User: Which surface of the target does this nanobody cover? The target is a DUF5082 domain-containing protein from Bacillaceae.

Target: MSYSDMLDRIHAAISSQSADLEEKISRLKRAKSKIETEQNTSLEEIKQIKKPELDASWKGNRSEKFNEARDDAYNEMENIITDDYEGYKARIQSKIVMLEIEQGALSAARGLAHTADQLLSKGEEALEELGSTISDLKRRLF

Starting nanobody: EVQLVESGGGLVQAGGSLRLSCVASGITIGSIYMAWYRQPPGNERDWVATIVKPVTQYADSVKGRFTVSRDNAKNTLYLQMNSLEPEDTATYYCWDQDRNIWGQGTLVTVSS

Predicted starting complex, target first:
């Protein structure tokens, strides 16, 4: 296989891997946005636990205990919704970060592939450096 | 009991600097994924910076201004914040991915 054929494969691999990473990141960002929407919906729904308020005609220890239990339930649900959903979003963000690290590595490989294109155009005087550069690119991509 | 405790927040003028600390107890901060998040008033918790040794990553809004680091001997995660802007005003949290543990947060207020 010629160096020209190998560079064609290298450019194709970079393009394919870049498209895959972009799509994965896009899907994760959309998933995070949907979780955000669901969190906001859940927080709005639990507000119904506090409705209706007991009015002044509900007096005494029994009414006070009912209000305390309802407020405790609301606070517990609010804490669960906040902590769990923030955790879900953070786990998605951590995957996005890992994919973005891979994008950086791929960007570096793209720079090397352009260098290899230049070395190829120089012909015989650059063959050793070209071979070394292609070998490095193959390790990064395959 | 496993806890993360943030500190170092406060009031600072725009252009100023702060260094936040997150001290872990009950666990050893190792080579595992940790991150800083922030929650501006009335807003959602936003990602700021991540450290996954030896790599760090930053949100675009803080690149070049913030630096995350770790001191394993002190079991502490740091966030160095420089060139602070009013938009950086938030409660800052550290997060341990493996245990899904958040600290209680430290408030940073940046005045114009």
């Amino acid at each position: 296989m010629s160096y020209s054929d190998m560079l064609d494969r290298i450019h194709a691999a970079i393009s394919s891997q870049s498209a895959d990473l972009e799509e994965k990141i896009s899907r994760l960002k959309r998933a995070k946005s949907k979780i955000e929407t669901e969190q906001n919906t859940s927080l709005e729904e639990i507000k119904q636990i506090k409705k209706p308020e007991l009015d002044a005609s509900w007096k005494g220890n029994r009414s006070e205990k009912f209000n305390e239990a309802r407020d405790d339930a609301y606070n517990e649900m609010e804490n669960i919704i906040t902590d769990d959903y923030e955790g879900y979003k953070a786990r998605i963000q951590s995957k996005i970060v890992m994919l973005e690290i891979e994008q950086g590595a791929l960007s570096a490989a793209r720079g090397l592939a352009h260098t290899a294109d230049q070395l190829l155009s120089k012909g015989e005087e650059a063959l050793e450096e070209l071979g070394s550069t292609i070998s490095d690119l193959k390790r990064r991509l395959f | 009991e496993v806890q993360l405790v943030e500190s170092g927040g406060g009031l600072v003028q725009a252009g100023g600097s702060l260094r936040l600390s997150c001290v872990a107890s009950g666990i050893t901060i190792g080579s595992i994924y940790m991150a800083w998040y922030r929650q501006p008033p009335g807003n959602e918790r936003d990602w700021v910076a991540t450290i996954v040794k030896p790599v760090t990553q930053y949100a675009d809004s803080v690149k070049g201004r913030f630096t995350v680091s770790r001191d394993n001997a002190k079991n502490t995660l740091y966030l160095q914040m420089n060139s602070l802007e009013p938009e950086d005003t938030a409660t800052y949290y550290c997060w341990d991915q493996d245990r899904n543990i958040w600290g209680q947060g430290t408030l940073v207020t940046v005045s114009s």

Reply: It covers a helical face, mainly from target E86 to I101. Framework residues Y37, R45, W47 and W102 lie against target E86, A90, Q93 and V97, with the CDR loops alongside. Numbering runs sequentially along each chain, not by an antibody scheme. All structures and binding effects here are predicted, not measured.

User: Is the K53G mutant a stronger or weaker binder than the starting design?

Reply: Much weaker, by prediction. Binder K53, in CDR2, has no stable target contact, yet the mutant has no reliable pose. Contacts don't explain this.

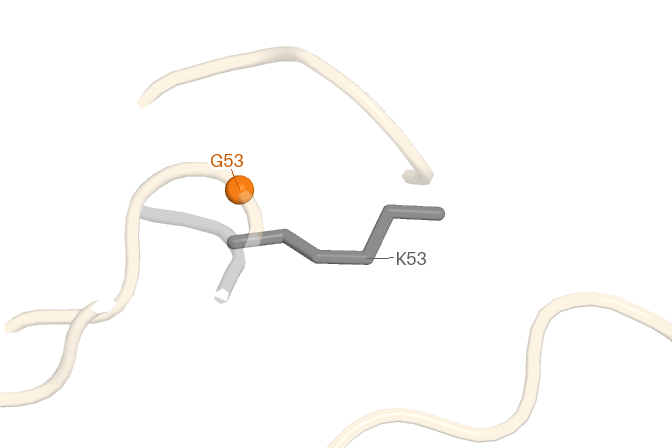
K53G, with the old side chain gray, the new one orange, and no target residue (blue in these close-ups) near enough to draw. Only one of the repeated predictions is pictured each time, with dashes for its possible hydrogen bonds; some don't hold up in repeat predictions, and the text doesn't count them.

User: What is the expected effect of Q97F?

Reply: It is expected to diminish binding sharply. Q97, in CDR3, hydrogen-bonds to target S94, and the mutant finds no convincing placement. Phenylalanine adds bulk and cannot make that bond, either of which may matter.

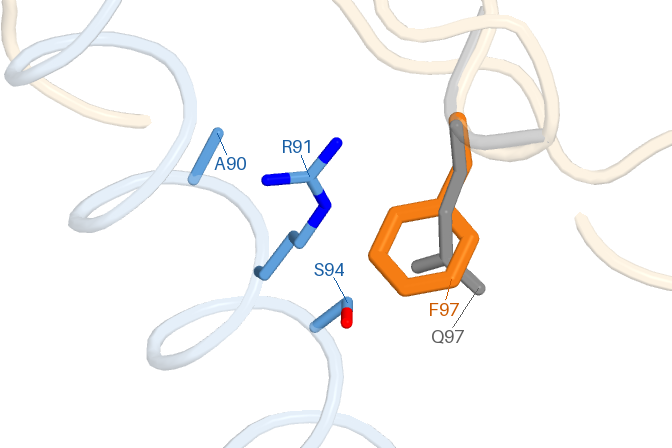
Q97F overlaid on the earlier pose, near target A90, R91 and S94.

User: True or false: V55L would favor binding.

Reply: False; it is predicted to disfavor binding strongly. V55, in CDR2, rests against target I101. Leucine is also hydrophobic, but the pose becomes uncertain, perhaps because its longer shape fits poorly.

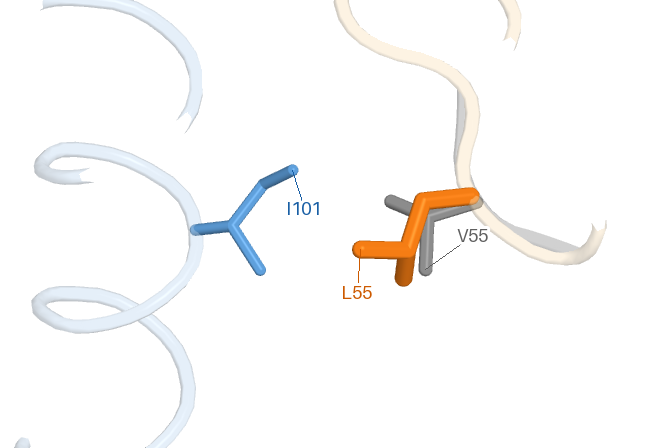
V55L overlaid on the earlier pose, beside target I101.

User: Does Y33W+Q97D strengthen, weaken or preserve binding?

Reply: It weakens it greatly, by this estimate. Y33, in CDR1, leans on target S94, the serine that Q97 bonds to. With a larger ring and a new charge there, no dependable pose emerges. Neither swap can be blamed individually.

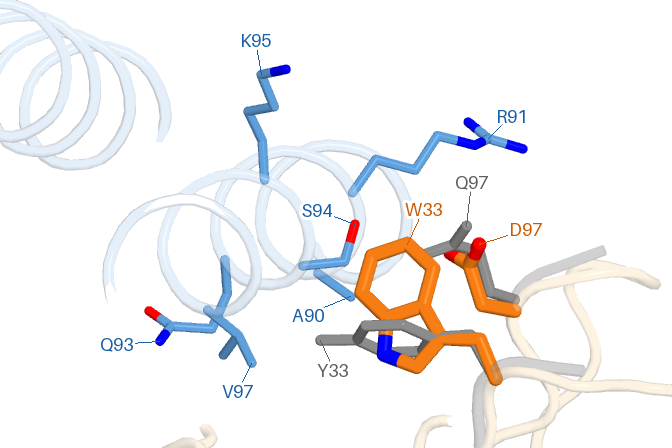
Y33W+Q97D overlaid on the earlier pose, with target A90, R91, Q93, S94, K95 and V97.

User: Is N100Q expected to increase affinity?

Reply: No, a large decrease is expected. N100, in CDR3, only grazes target D83, G87 and R91. Glutamine keeps the amide on a longer arm, yet the placement becomes unreliable. Such faint contacts offer little explanation.

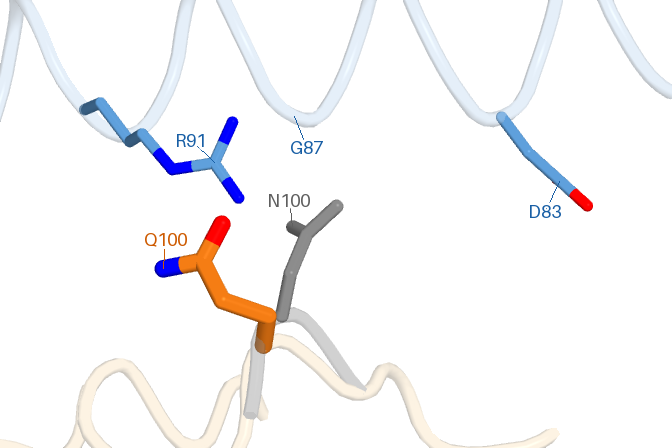
N100Q overlaid on the earlier pose, near target D83, G87 and R91.

User: Does D98E improve binding, or is it a liability?

Reply: It improves predicted binding, so this mutant becomes the working design. Neither acid at this CDR3 position keeps a contact with the target, so any benefit is presumably indirect.

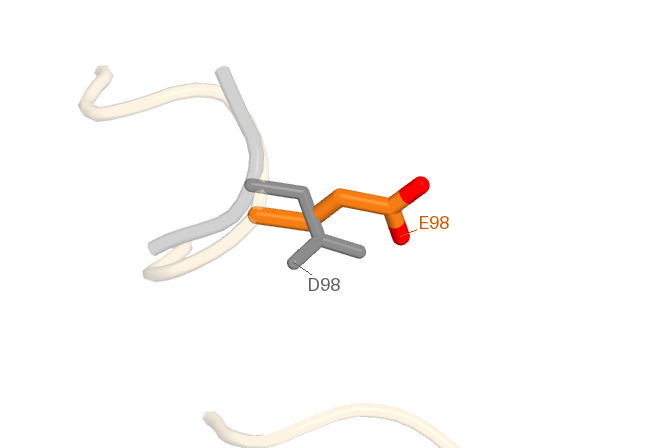
D98E, with no target residue close enough to draw.

User: Is N100D stronger or weaker than that working design?

Reply: Far weaker, as modelled. N100 brushes target G87 and R91. Aspartate might seem a natural partner for the arginine, but no credible pose results. Since glutamine also fares badly, both asparagine's length and its neutrality may count.

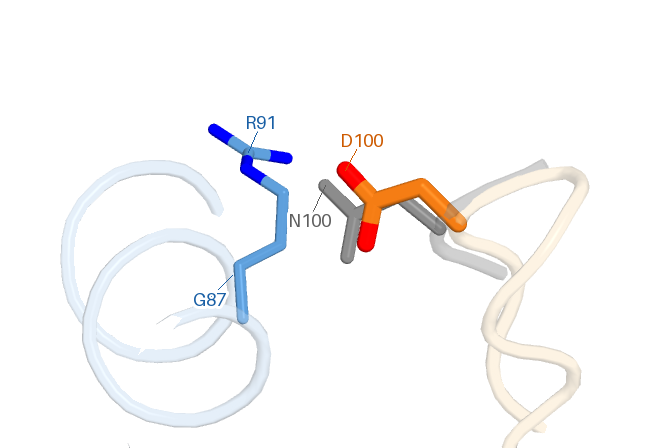
N100D overlaid on the earlier pose, near target G87 and R91.

User: What should Y33A do to binding?

Reply: It is expected to diminish it greatly. Alanine removes the ring that lies against target S94, probably leaving a gap, and the nanobody has no clear position.

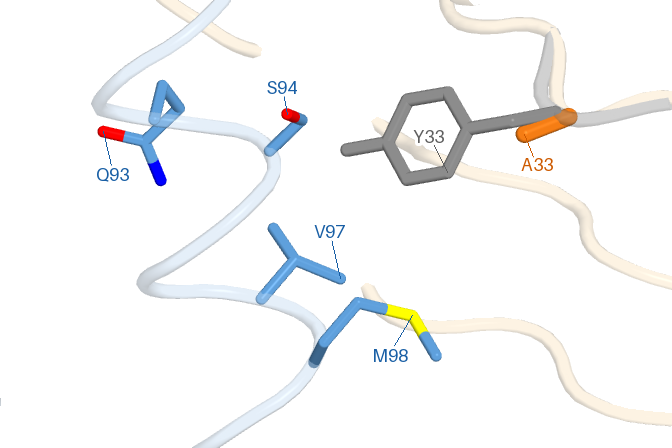
Y33A overlaid on the earlier pose, with target Q93, S94, V97 and M98.

User: True or false: Y33L would favor binding.

Reply: False; the prediction is far worse. Leucine offers hydrophobic bulk where tyrosine meets target S94, but the pose is again doubtful. Nonpolar filling alone seems insufficient.

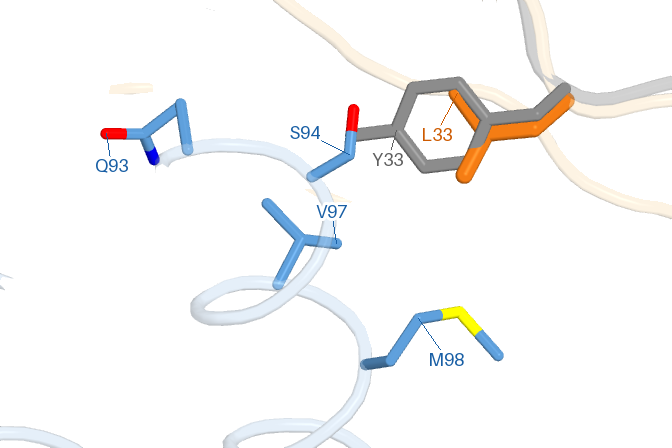
Y33L, with target Q93, S94, V97 and M98.

User: What is your best estimate for V55A+N100D?

Reply: Much weaker binding, by this estimate. Alanine trims the side chain touching target I101, aspartate changes the charge near G87 and R91, and no trustworthy pose remains. N100D does as much alone, so this says little about V55A.

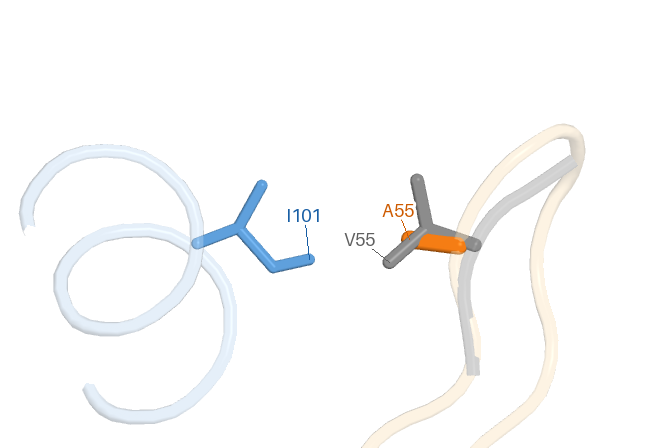
The V55A swap overlaid on the earlier pose, beside target I101.

User: Is Y33F expected to increase affinity?

Reply: No, a steep drop is expected. Phenylalanine keeps the ring that meets target S94 and drops only the hydroxyl, yet the placement is uncertain. That suggests a polar tip matters, although tyrosine shows no hydrogen bond to the target.

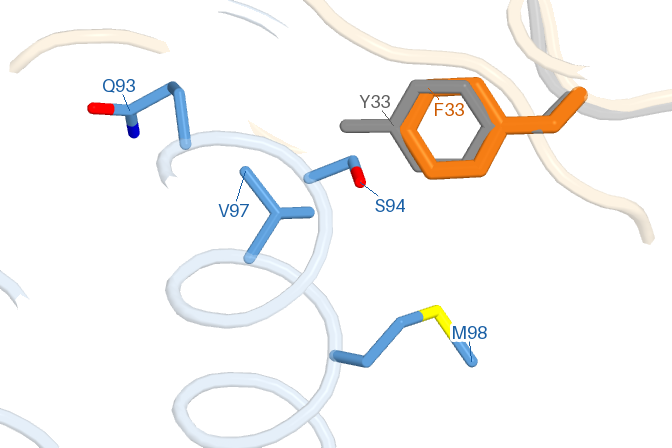
Y33F overlaid on the earlier pose, with target Q93, S94, V97 and M98.

User: Is Q57Y an improvement or a liability?

Reply: A serious liability, by prediction. Q57, in CDR2, lies across target V97 and I101. A ring could in principle suit those hydrophobic residues, but the mutant has no settled pose. Tyrosine may be too broad and rigid.

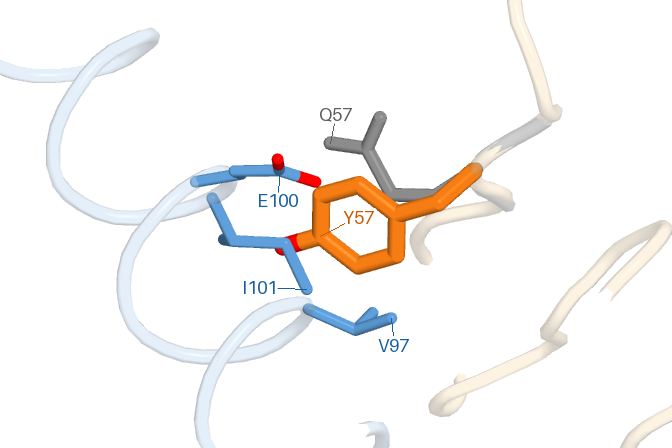
Q57Y overlaid on the earlier pose, with target V97, E100 and I101.

User: Does Y33K make a stronger or weaker binder?

Reply: A far weaker one, as computed. Lysine replaces the ring on target S94 with a flexible, positive chain, and no reliable pose is found. If this spot wants a polar tip, an amine apparently doesn't serve.

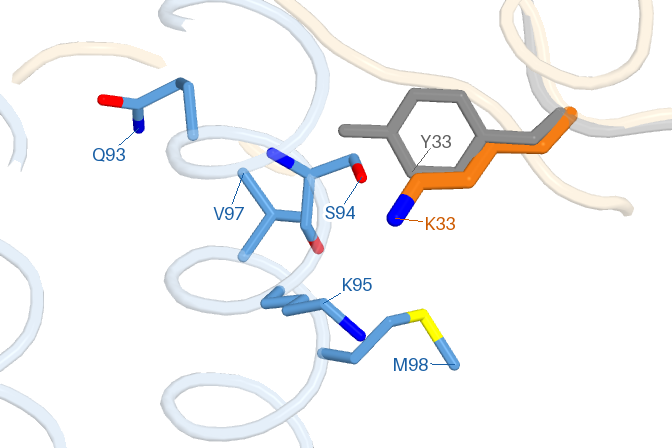
Y33K overlaid on the earlier pose, with target Q93, S94, K95, V97 and M98.

User: What is the expected effect of Q57K?

Reply: It is expected to enhance binding, and it joins D98E in the working design. Lysine covers target V97 and I101 just as glutamine does. Its slim hydrocarbon stem may fit where tyrosine's ring does not. Target E100 is nearby and could favor the charge, though no salt bridge appears.

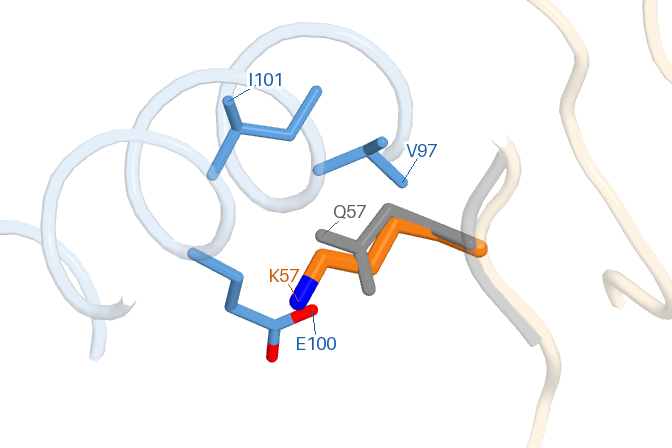
Q57K, with target V97, E100 and I101.

User: True or false: Y33Q would now favor binding.

Reply: False; it is predicted to disfavor it. In the working design, Y33 rests on target S94, V97 and M98, whereas glutamine only skims S94 and M98. Binder Q97 gains a hydrogen bond to S94, which seemingly doesn't make up for the lost packing.

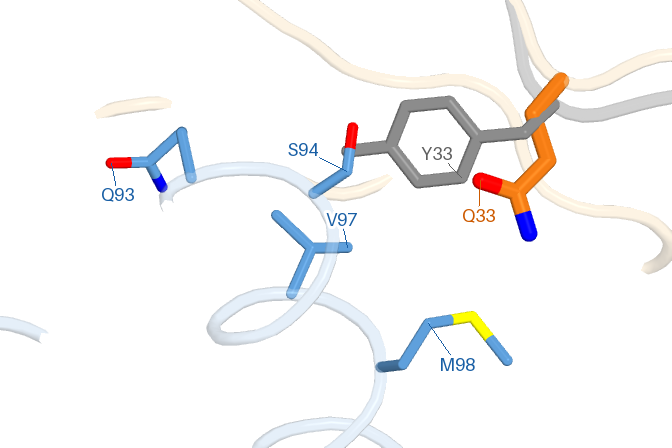
Y33Q, with target Q93, S94, V97 and M98.

User: Does Y33E+K53G strengthen, weaken or preserve binding?

Reply: It strengthens it, by this estimate, and both swaps enter the working design. E33 trades tyrosine's packing on target S94, V97 and M98 for a hydrogen bond to S94, whose hydroxyl suits a carboxylate. Position 53 has no lasting contact before or after. Elsewhere, binder N100 settles against target R91, and Q97 loses its packing on S94.

The new bond is a plausible cause, but Y33E is never tested alone, so the credit belongs to the pair. K53G alone does badly in the starting design, so its effect may depend on the surrounding sequence.

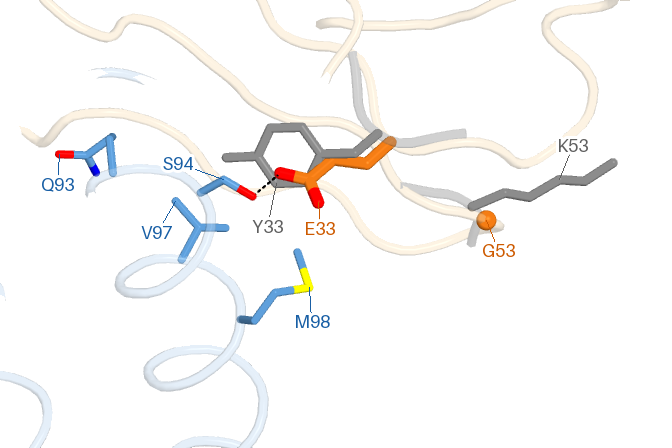
Y33E+K53G, with target Q93, S94, V97 and M98.

User: Is Q97K expected to increase affinity?

Reply: No, little change is expected, and the working design keeps Q97. Glutamine now makes only glancing contact with target S94, as does lysine. With E33 bonding to that serine, position 97 may matter less than at the start.

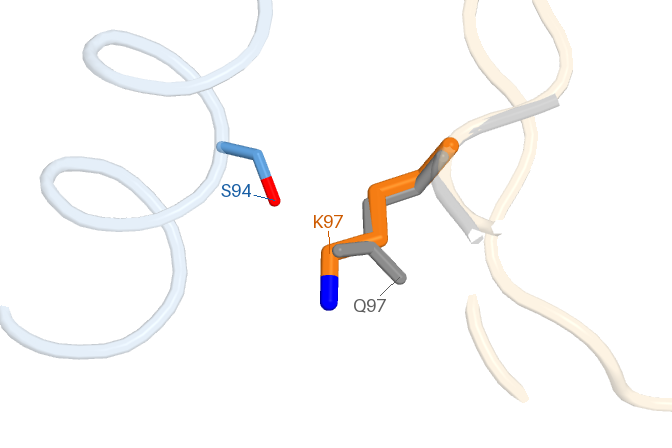
Q97K, beside target S94.

User: Which design comes out best overall?

Reply: The one carrying Y33E+K53G+Q57K+D98E. It is predicted to bind far better than the starting nanobody, with moderate confidence in the modelled interface.

Final sequence: EVQLVESGGGLVQAGGSLRLSCVASGITIGSIEMAWYRQPPGNERDWVATIVGPVTKYADSVKGRFTVSRDNAKNTLYLQMNSLEPEDTATYYCWDQERNIWGQGTLVTVSS

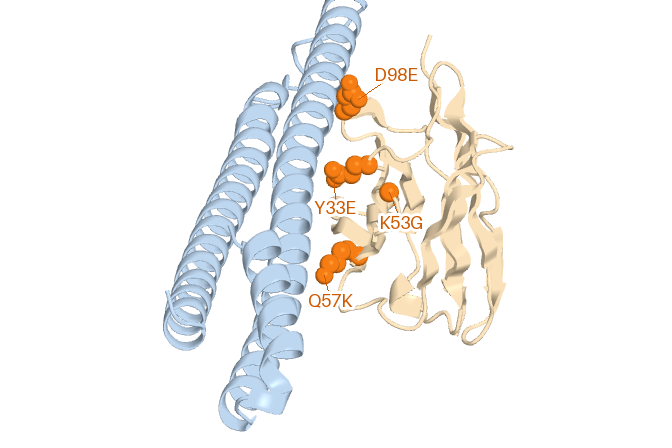
The whole final complex, with the target pale blue, the binder pale orange and the side chains that differ from the start as orange spheres.

User: What does this target want from a binder?

Reply: The predictions favor broad packing along the helix, with a polar partner for target S94. Binder Y37, W95 and W102 cover target A90, with W95 also reaching R91 and S94. W47 lies on Q93 and V97, T50 on V97, and V52 on M98. R45 meets E86 through packing and a backbone hydrogen bond, while E44 bonds to N40 despite sitting near the like-charged E36. None of these binder positions is varied, so their roles are inferred from the structure.

Among the tested positions, the predictions favor valine at 55 against target I101, a slender lysine at 57 across V97 and I101, and asparagine at 100 beside G87 and R91. At 33 they favor glutamate bonding to S94, in combination with G53, and otherwise tyrosine. They also prefer glutamate at 98, for reasons the contacts don't reveal.

They argue against aromatic rings at 57 and 97, leucine at 55, glutamine or aspartate at 100, and alanine, leucine, phenylalanine, lysine or glutamine at 33. Even conservative swaps can unsettle this modelled interface, so each needs judging in the sequence that will carry it.